# Minibinder mutations at the interface with a DUF5666 protein

The target is a DUF5666 domain-containing protein from Acidobacteriota.

Target sequence: MKKFTGIMLLLALAAAIASAGDSEKSNSQTQTINGYLVDVACARENSTHPEPGFAAKHSKNCLQMAECAQTGYAILTDENKIIKLDKQSNETAKSVIASSDKKDNFKVTATGVLNGDTFSAQSLKLQ

Starting binder sequence: DDDEAAEAREAARTVDRLVERYGLPPLPLYALSVVFRRRHERGRISEEDYRTFLRAKRRIYRAAQ

Backbone model:
């Protein structure tokens, strides 16, 4: 058998990147995040059995399976961080996915605010 | 080793049969894990088929290490 070592650096752990804060008043700083759209369930599954190119190969079909989509979406960054989207941003992500002809490689640029461990996207666009 | 590779190949065929049985599109194994688990939780995958899927998944992953 091939001695392909699993690429354990595909293991993306959500880190507490910002102080927990429930700031609805919008003095929070806007951040720009680059990475791949993934659903939370598949990202967690890949963490236990990492596959090479997981994020780039994560297809429109996977993103739109109800079993995957109902767990919400996240952006898997180039540093292998998983940044979850908030409820409103999940709806934006669904629209971006549905309106695209891409079969996979859903690389995005998101601009918005990180509230605790979830990202509130003011802008979410395919690269 | 050769025995692990043969088991993994047979396990892959088993997964293909289950995918066909449940009318699923082609999906990578990690996505199938999510789909089978959630459908089983909702009573849409038999207990026997789910256990068969889990054994096959384990054999495939073991051989890929």
């Amino acid at each position: 058998m091939k001695k392909f070592t699993g690429i354990m650096l595909l293991l993306a752990l959500a880190a507490a990147i910002a102080s927990a804060g429930d700031s609805e008043k919008s003095n929070s700083q806007t951040q720009t995040i680059n990475g791949y759209l993934v659903d939370v369930a598949c990202a967690r599954e890949n963490s236990t059995h990492p596959e090479p190119g997981f994020a780039a190969k994560h297809s429109k079909n996977c993103l739109q399976m109800a079993e995957c989509a109902q767990t919400g979406y996240a952006i898997l960054t180039d540093e292998n961080k998983i940044i979850k989207l908030d409820k409103q941003s999940n709806e934006t992500a669904k629209s971006v996915i549905a309106s695209s002809d891409k079969k996979d490689n859903f690389k995005v640029t998101a601009t918005g605010v990180l509230n605790g461990d979830t990202f509130s996207a003011q802008s979410l666009k395919l690269q | 080793d050769d025995d692990e590779a043969a088991e993994a190949r047979e396990a892959a065929r088993t997964v293909d049969r289950l995918v066909e049985r449940y009318g699923l599109p082609p999906l990578p194994l990690y996505a199938l894990s999510v789909v089978f688990r959630r459908r089983h939780e909702r009573g849409r995958i038999s207990e026997e088929d789910y256990r068969t899927f889990l054994r096959a998944k384990r054999r495939i992953y073991r051989a890929a290490q």

All structures and binding effects described here are computed predictions, and none has been measured.

## Binder helix 2 and the preceding loop

The first mutation is Arg38→Val in binder helix 2, where the arginine lies against target Glu67 and hydrogen-bonds to its backbone. In the model, this variant seems to bind more strongly than the starting design and becomes the working design. Valine gives up the hydrogen bond but touches both Glu67 and Gln70 of the target, suggesting that a compact side chain fits here better than a long, flexible one.

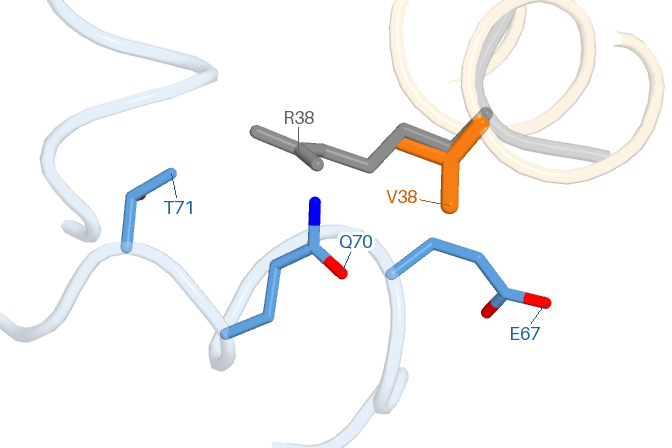
Arg38→Val beside target Glu67, Gln70 and Thr71, with the old side chain in gray, the new one in orange and target residues in blue. In every panel, a dashed line is a polar contact in that particular model; the text follows the consensus of the predictions, so the two can differ.

Leu27→Phe replaces a binder loop residue that rests on target Cys62 and Met65. The mutation is predicted to help binding and is carried forward. Phenylalanine keeps both contacts and reaches target Asn61, although binder Pro28 loses touch with Cys62. The broad ring probably covers this sulfur-rich, largely nonpolar patch more fully.

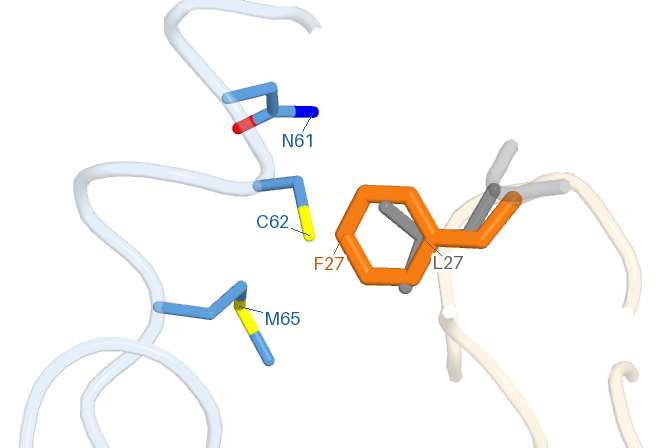
Leu27→Phe with target Asn61, Cys62 and Met65.

Phe27→Tyr adds a hydroxyl to the ring lying on target Asn61, Cys62 and Met65. The variant's predicted engagement with the target fades sharply, so Phe27 stays. Tyrosine no longer reaches Asn61, perhaps because the ring shifts to accommodate a polar group that finds no partner.

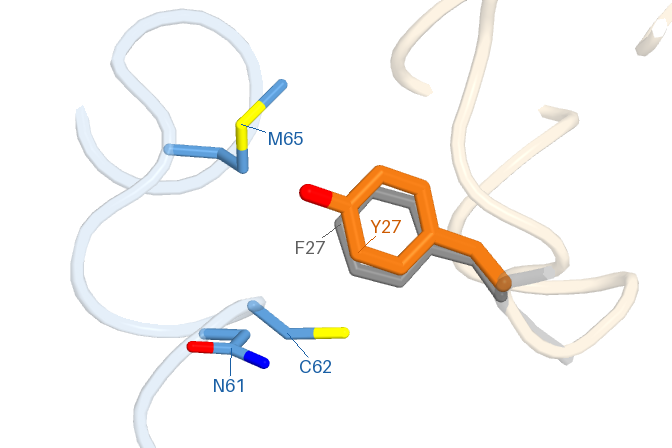
Phe27→Tyr with target Asn61, Cys62 and Met65.

Leu24→Phe enlarges a binder loop residue that only grazes target Met65. This variant appears in the model to bind less strongly than the working design and is dropped. The ring makes no lasting contact with the target, so its bulk apparently adds nothing to the interface.

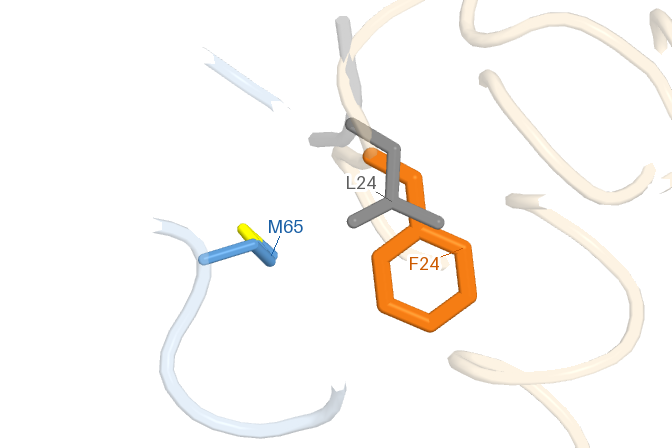
Leu24→Phe near target Met65.

## Binder helix 3 and the contact face of helix 2

Tyr61→Ile alters the residue in binder helix 3 that leans on target His49. By prediction, it neither helps nor hurts binding, and the working design keeps tyrosine. Isoleucine also touches His49, which suggests that this contact does not require an aromatic ring.

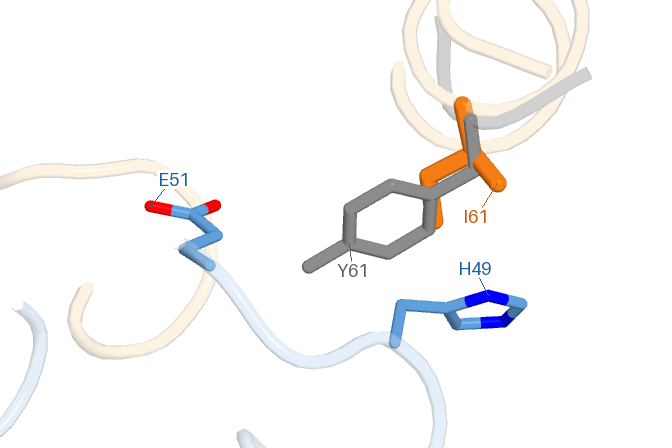
Tyr61→Ile with target His49 and Glu51.

The next variant combines Leu24→Ala/Tyr30→Phe/Arg37→Gln/Arg39→Trp. Leu24 brushes target Met65, while Tyr30 contacts target Cys42, Glu45, Phe54 and His58, hydrogen-bonding to the last. Arg37 and Arg39 form salt bridges with target Glu45 and Glu67, respectively. Modelled engagement falls steeply, and the set is discarded. Ala24 and Gln37 make no stable target contact, Phe30 loses His58, and Trp39 meets Glu67 through a neutral hydrogen bond. Losing both salt bridges is a plausible cause, despite a new hydrogen bond from binder Tyr61 to Glu45, but the mutations cannot be judged separately.

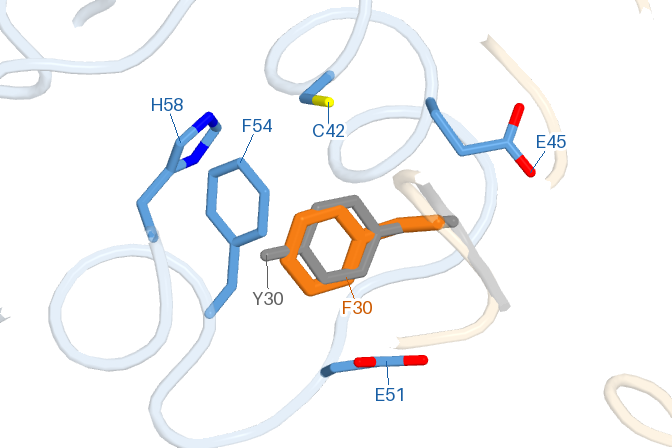
Tyr30→Phe with target Cys42, Glu45, Glu51, Phe54 and His58.

Val34→Arg changes a helix 2 residue nestled among target Ala41, Cys42, Glu45 and Cys68. The variant seems, by computation, to bind far less strongly than the working design, which retains valine. Of those contacts arginine keeps only Ala41, and it hydrogen-bonds to the backbone of target Glu67. Binder Ser33 and Lys57 lose their hold on Glu45, and binder Val38 leaves target Gln70. The site is probably too tight for a long, charged side chain.

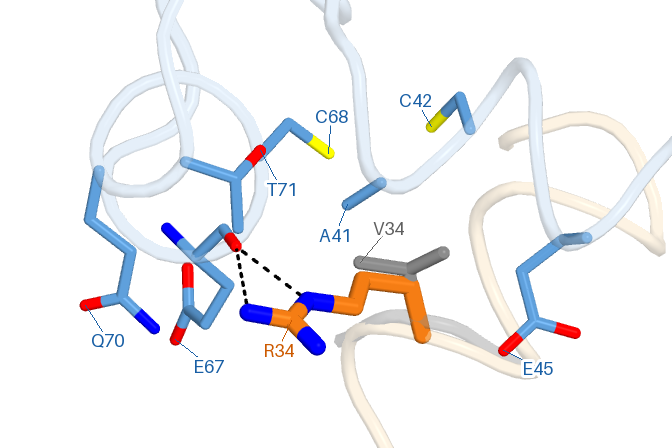
Val34→Arg with target Ala41, Cys42, Glu45, Glu67 and Cys68.

Pro25→Val/Arg37→Gln/Arg39→Lys/Tyr61→Leu changes a binder loop proline with no regular target contact, the arginines paired with target Glu45 and Glu67, and the tyrosine on target His49. The combination is predicted to hurt binding severely and is not adopted. Lys39 preserves its salt bridge, Leu61 still meets His49, and Val25 skims target Asn61, but Gln37 leaves Glu45. That lost salt bridge is a reasonable suspect, though Arg37 is never mutated alone.

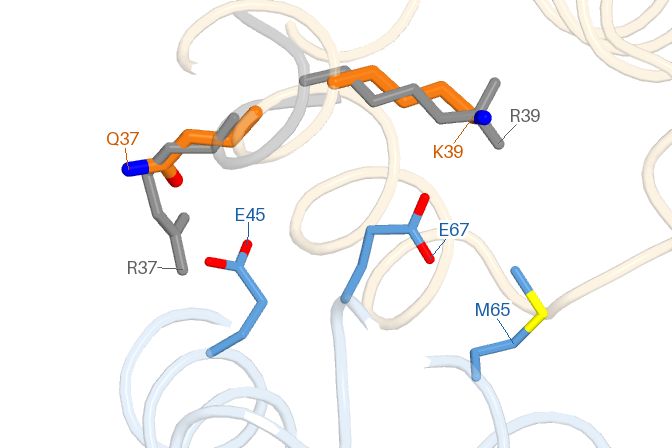
Arg39→Lys and Arg37→Gln with target Glu45, Met65 and Glu67.

## Around target Cys62, Met65 and Glu67

Pro25→Ser changes only the binder's loop proline, which has no consistent contact with the target. Predicted engagement weakens, and proline is retained. Serine makes no lasting contact either, so the contacts do not explain the result. Proline's rigidity may help shape the loop that presents Phe27.

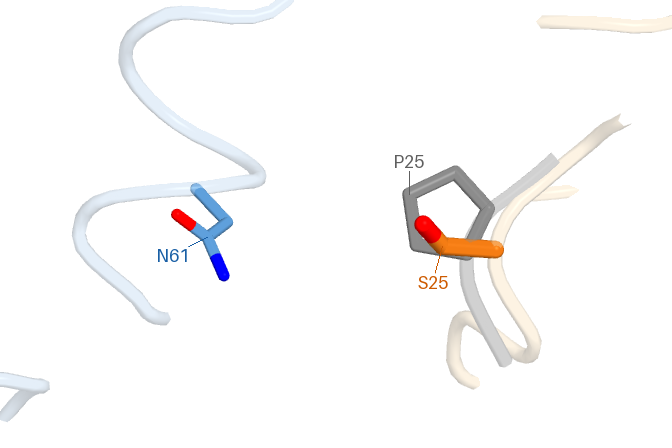
Pro25→Ser near target Asn61.

Ala31→Lys lengthens a helix 2 residue in faint contact with target Cys42 and Cys62. The model suggests that this variant binds much less strongly than the working design, so alanine stays. Lysine lies across target Cys62 and Met65, while binder Phe27 loses Cys62 and Asn61. The longer side chain apparently crowds the ring off its patch.

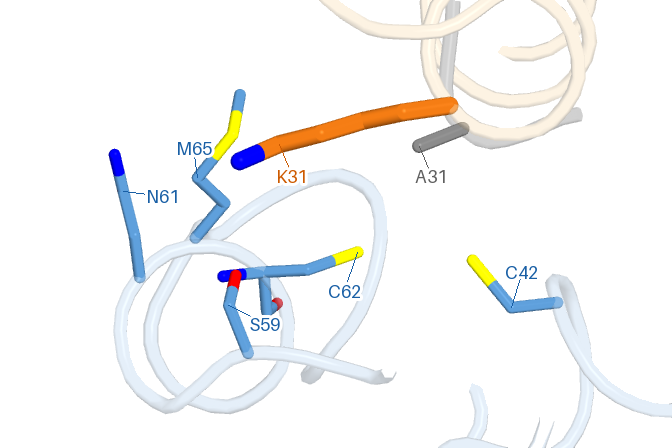
Ala31→Lys with target Cys42, Ser59, Asn61, Cys62 and Met65.

Phe27→His places a smaller, more polar ring where phenylalanine covers target Asn61, Cys62 and Met65. It is expected to hurt binding and is set aside. Histidine misses Asn61, as leucine and tyrosine do, and probably suits the nonpolar surface less well. Elsewhere, binder Val35 gains contact with Met65, but binder Arg37 loses its salt bridge to target Glu45.

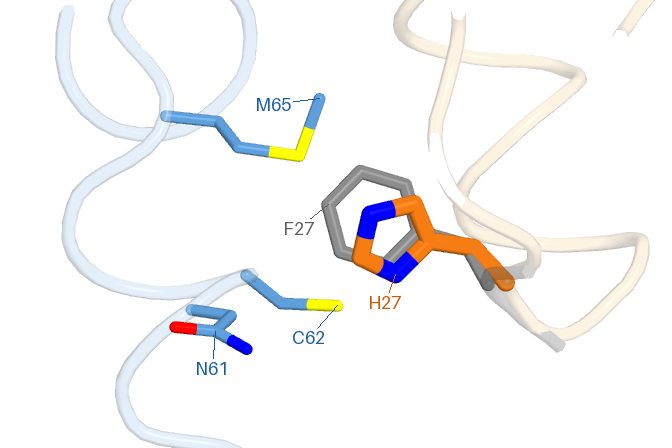
Phe27→His with target Asn61, Cys62 and Met65.

In Glu4→Asp/Phe27→Leu/Leu32→Tyr/Arg39→Leu, Glu4 of binder helix 1 and Leu32 of helix 2 have no sustained target contacts. Phe27 covers target Asn61, Cys62 and Met65, and Arg39 pairs with target Glu67. Computed engagement drops greatly, and none of the mutations is kept. Asp4 and Tyr32 stay off the interface, Leu27 holds only Met65, and Leu39 hardly reaches Glu67. The loss of the ring is consistent with the earlier comparison of leucine and phenylalanine, and the missing salt bridge may add to the cost.

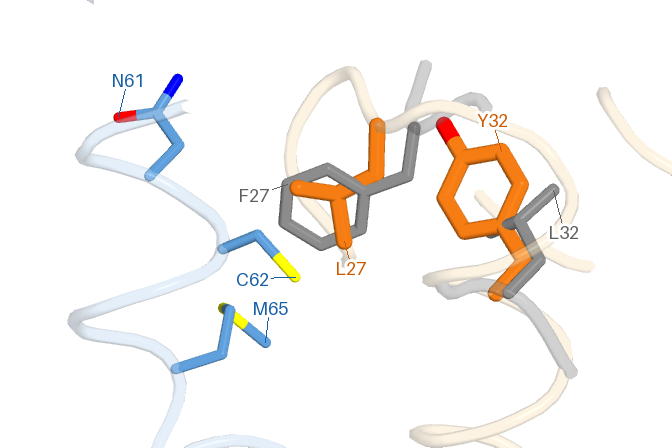
Phe27→Leu and Leu32→Tyr with target Asn61, Cys62 and Met65.

Arg39→Asn changes only the binder arginine that rests against target Glu67 and forms a salt bridge with it. This variant seems to bind less strongly than the working design in the prediction, and arginine remains. Asparagine hydrogen-bonds to Glu67, but a short, neutral amide is probably a poorer partner for the carboxylate than a long, positive side chain.

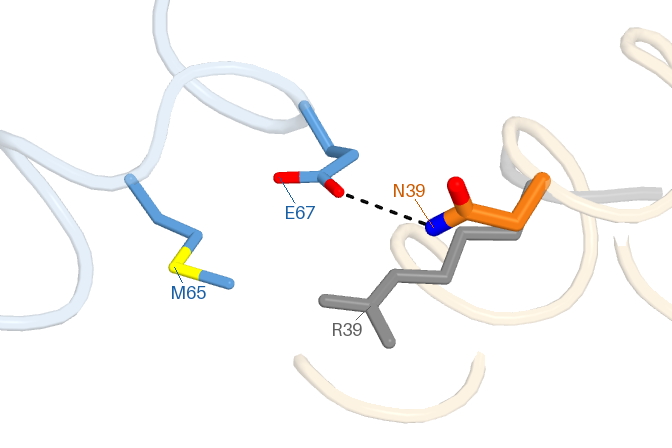
Arg39→Asn with target Met65 and Glu67.

Val35→Lys introduces a positive charge at a helix 2 position that touches target Glu67. The mutation is predicted to hurt binding badly and is rejected. Lysine forms a salt bridge with Glu67 and reaches target Met65, while binder Val34 gains Glu67 and binder Val38 loses target Gln70. The new ion pair may not repay the cost of confining a charged group beside methionine, particularly as binder Arg39 already pairs with this glutamate.

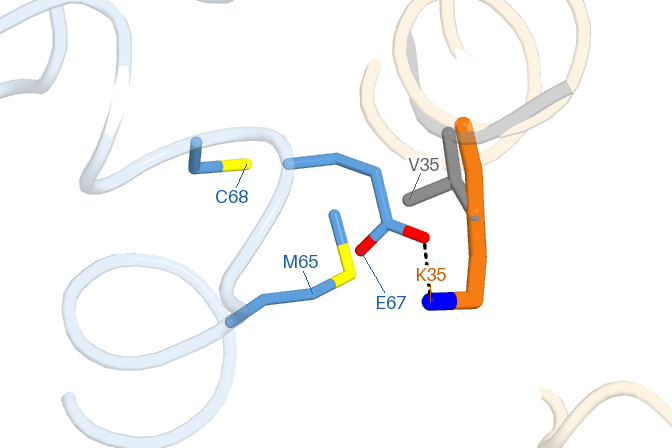
Val35→Lys with target Met65, Glu67 and Cys68.

## Around target Cys42, Glu45 and Glu51

Tyr30→Val shrinks the helix 2 residue that contacts target Cys42, Glu45 and Phe54 and hydrogen-bonds to target His58. Predicted engagement intensifies, and this variant becomes the working design. Valine gives up His58 but keeps the other contacts and adds target Asn46 and Glu51. The backbones of binder Leu29 and Val30 now hydrogen-bond to Glu51, and binder Val35 touches target Met65. The smaller side chain probably lets Glu51 approach the start of the helix, where free backbone NH groups suit a carboxylate.

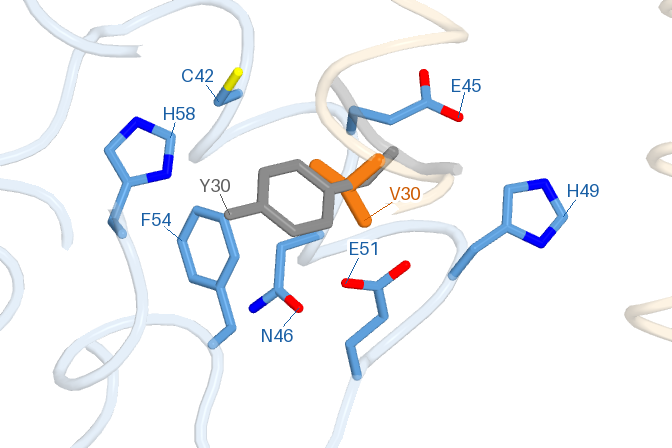
Tyr30→Val with target Cys42, Glu45, Asn46, Glu51, Phe54 and His58.

Val34→Arg is next made with Val30 in place, where binder Val34 contacts target Ala41, Cys42 and Glu45. The variant appears by computation to bind far less strongly than the working design and is discarded. The model cannot place it reliably on the target, so no new contacts can be described. The result agrees with the earlier inference that this site lacks room for arginine.

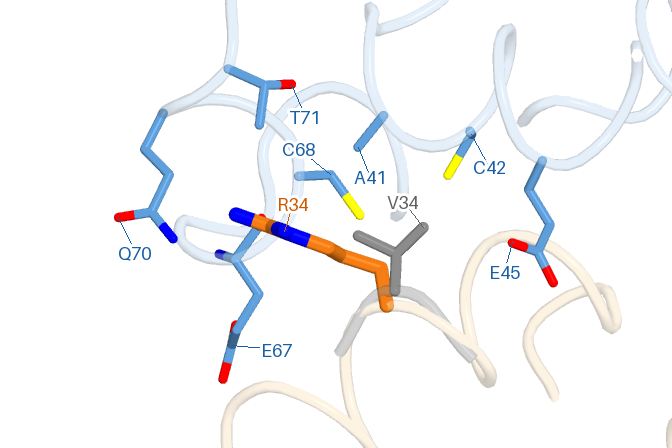
Val34→Arg with target Ala41, Cys42, Glu45, Glu67 and Cys68.

Pro25→Leu/Leu29→His/Val30→Ser/Val35→Tyr spans the binder loop and helix 2. Pro25 grazes target Asn61, Leu29 and Val30 bond to target Glu51 through their backbones, and Val30 also touches target Cys42, Glu45, Asn46 and Phe54. Val35 meets target Met65 and Glu67. The set is predicted to hurt binding greatly and is not kept. Leu25 settles on Asn61 and Tyr35 retains valine's partners, but His29 loses its backbone bond. Ser30 hydrogen-bonds to Glu51 while losing Cys42 and Asn46. A looser fit at the start of the helix could be responsible, although no single mutation can be blamed.

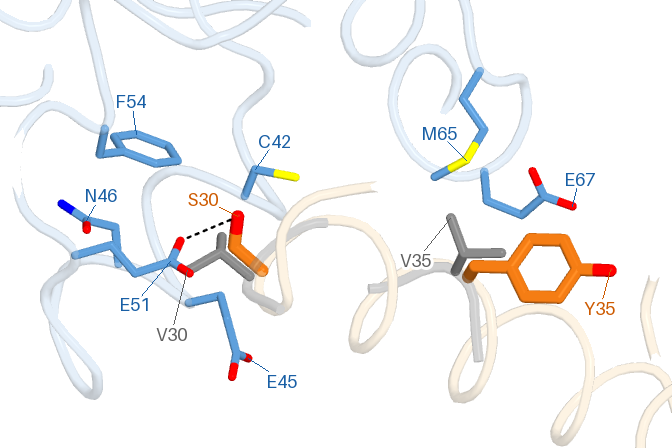
Val30→Ser and Val35→Tyr with target Cys42, Glu45, Asn46, Glu51, Phe54, Met65 and Glu67.

In Pro28→Val/Ser33→Ala/Val35→Ile/Lys57→Arg, binder Pro28 skims target Glu51, Ser33 rests on target Glu45, and Val35 touches target Met65 and Glu67. Lys57 of binder helix 3 forms a salt bridge with Glu45. Modelled engagement strengthens, and the whole set is carried forward. Val28 contacts the target's own Lys57, Ala33 stays on Glu45, and Ile35 extends to target Cys68. Arg57 keeps the salt bridge and adds target His49, while binder Val38 loses target Gln70. These modest extensions, made without changing charge, may together improve the fit, but their separate contributions are unknown.

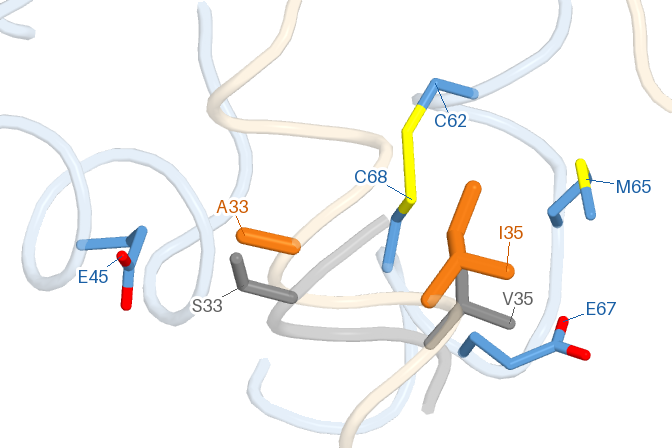
Val35→Ile and Ser33→Ala with target Glu45, Cys62, Met65, Glu67 and Cys68.

## The interface as a whole

The best design overall carries Leu27→Phe/Pro28→Val/Tyr30→Val/Ser33→Ala/Val35→Ile/Arg38→Val/Lys57→Arg. It is predicted to bind far more strongly than the starting design, and its interface is modelled with confidence.

Final binder sequence: DDDEAAEAREAARTVDRLVERYGLPPFVLVALAVIFRVRHERGRISEEDYRTFLRARRRIYRAAQ

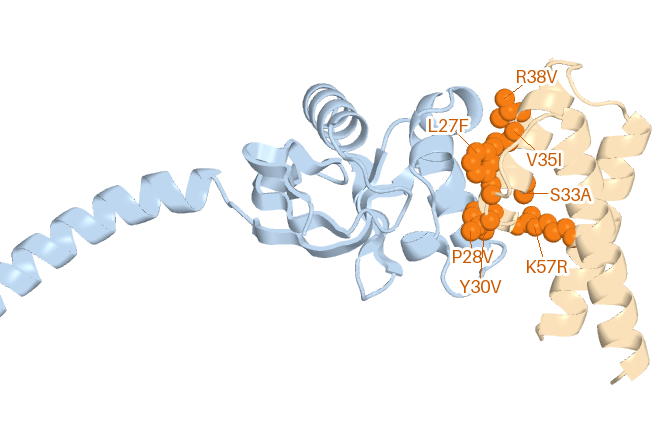
The final complex, with the target in pale blue, the binder in pale orange and side chains that differ from the start as orange spheres.

The predictions favor a compact, nonpolar face on binder helix 2, flanked by phenylalanine at loop position 27 over target Asn61, Cys62 and Met65. Valine suits binder position 30, where it meets target Cys42 and Phe54 and leaves the backbone available to target Glu51. Binder position 31 favors a small residue, position 34 a valine against target Ala41 and Cys42, position 35 valine or isoleucine beside target Met65, and position 38 valine against target Glu67.

Around this face, the favored design pairs positive side chains with the target's glutamates: binder Arg37 and Arg57 with Glu45, and binder Arg39 with Glu67. Only the last is tested in isolation. Binder Arg42 hydrogen-bonds to target Gln70 but is never varied, and binder position 61 accepts tyrosine or isoleucine against target His49.

The predictions disfavor polar rings at binder position 27, phenylalanine at 24, serine in place of Pro25 and asparagine in place of Arg39. They weigh heavily against long, charged side chains at binder positions 31, 34 and 35, even where one gains a hydrogen bond or salt bridge.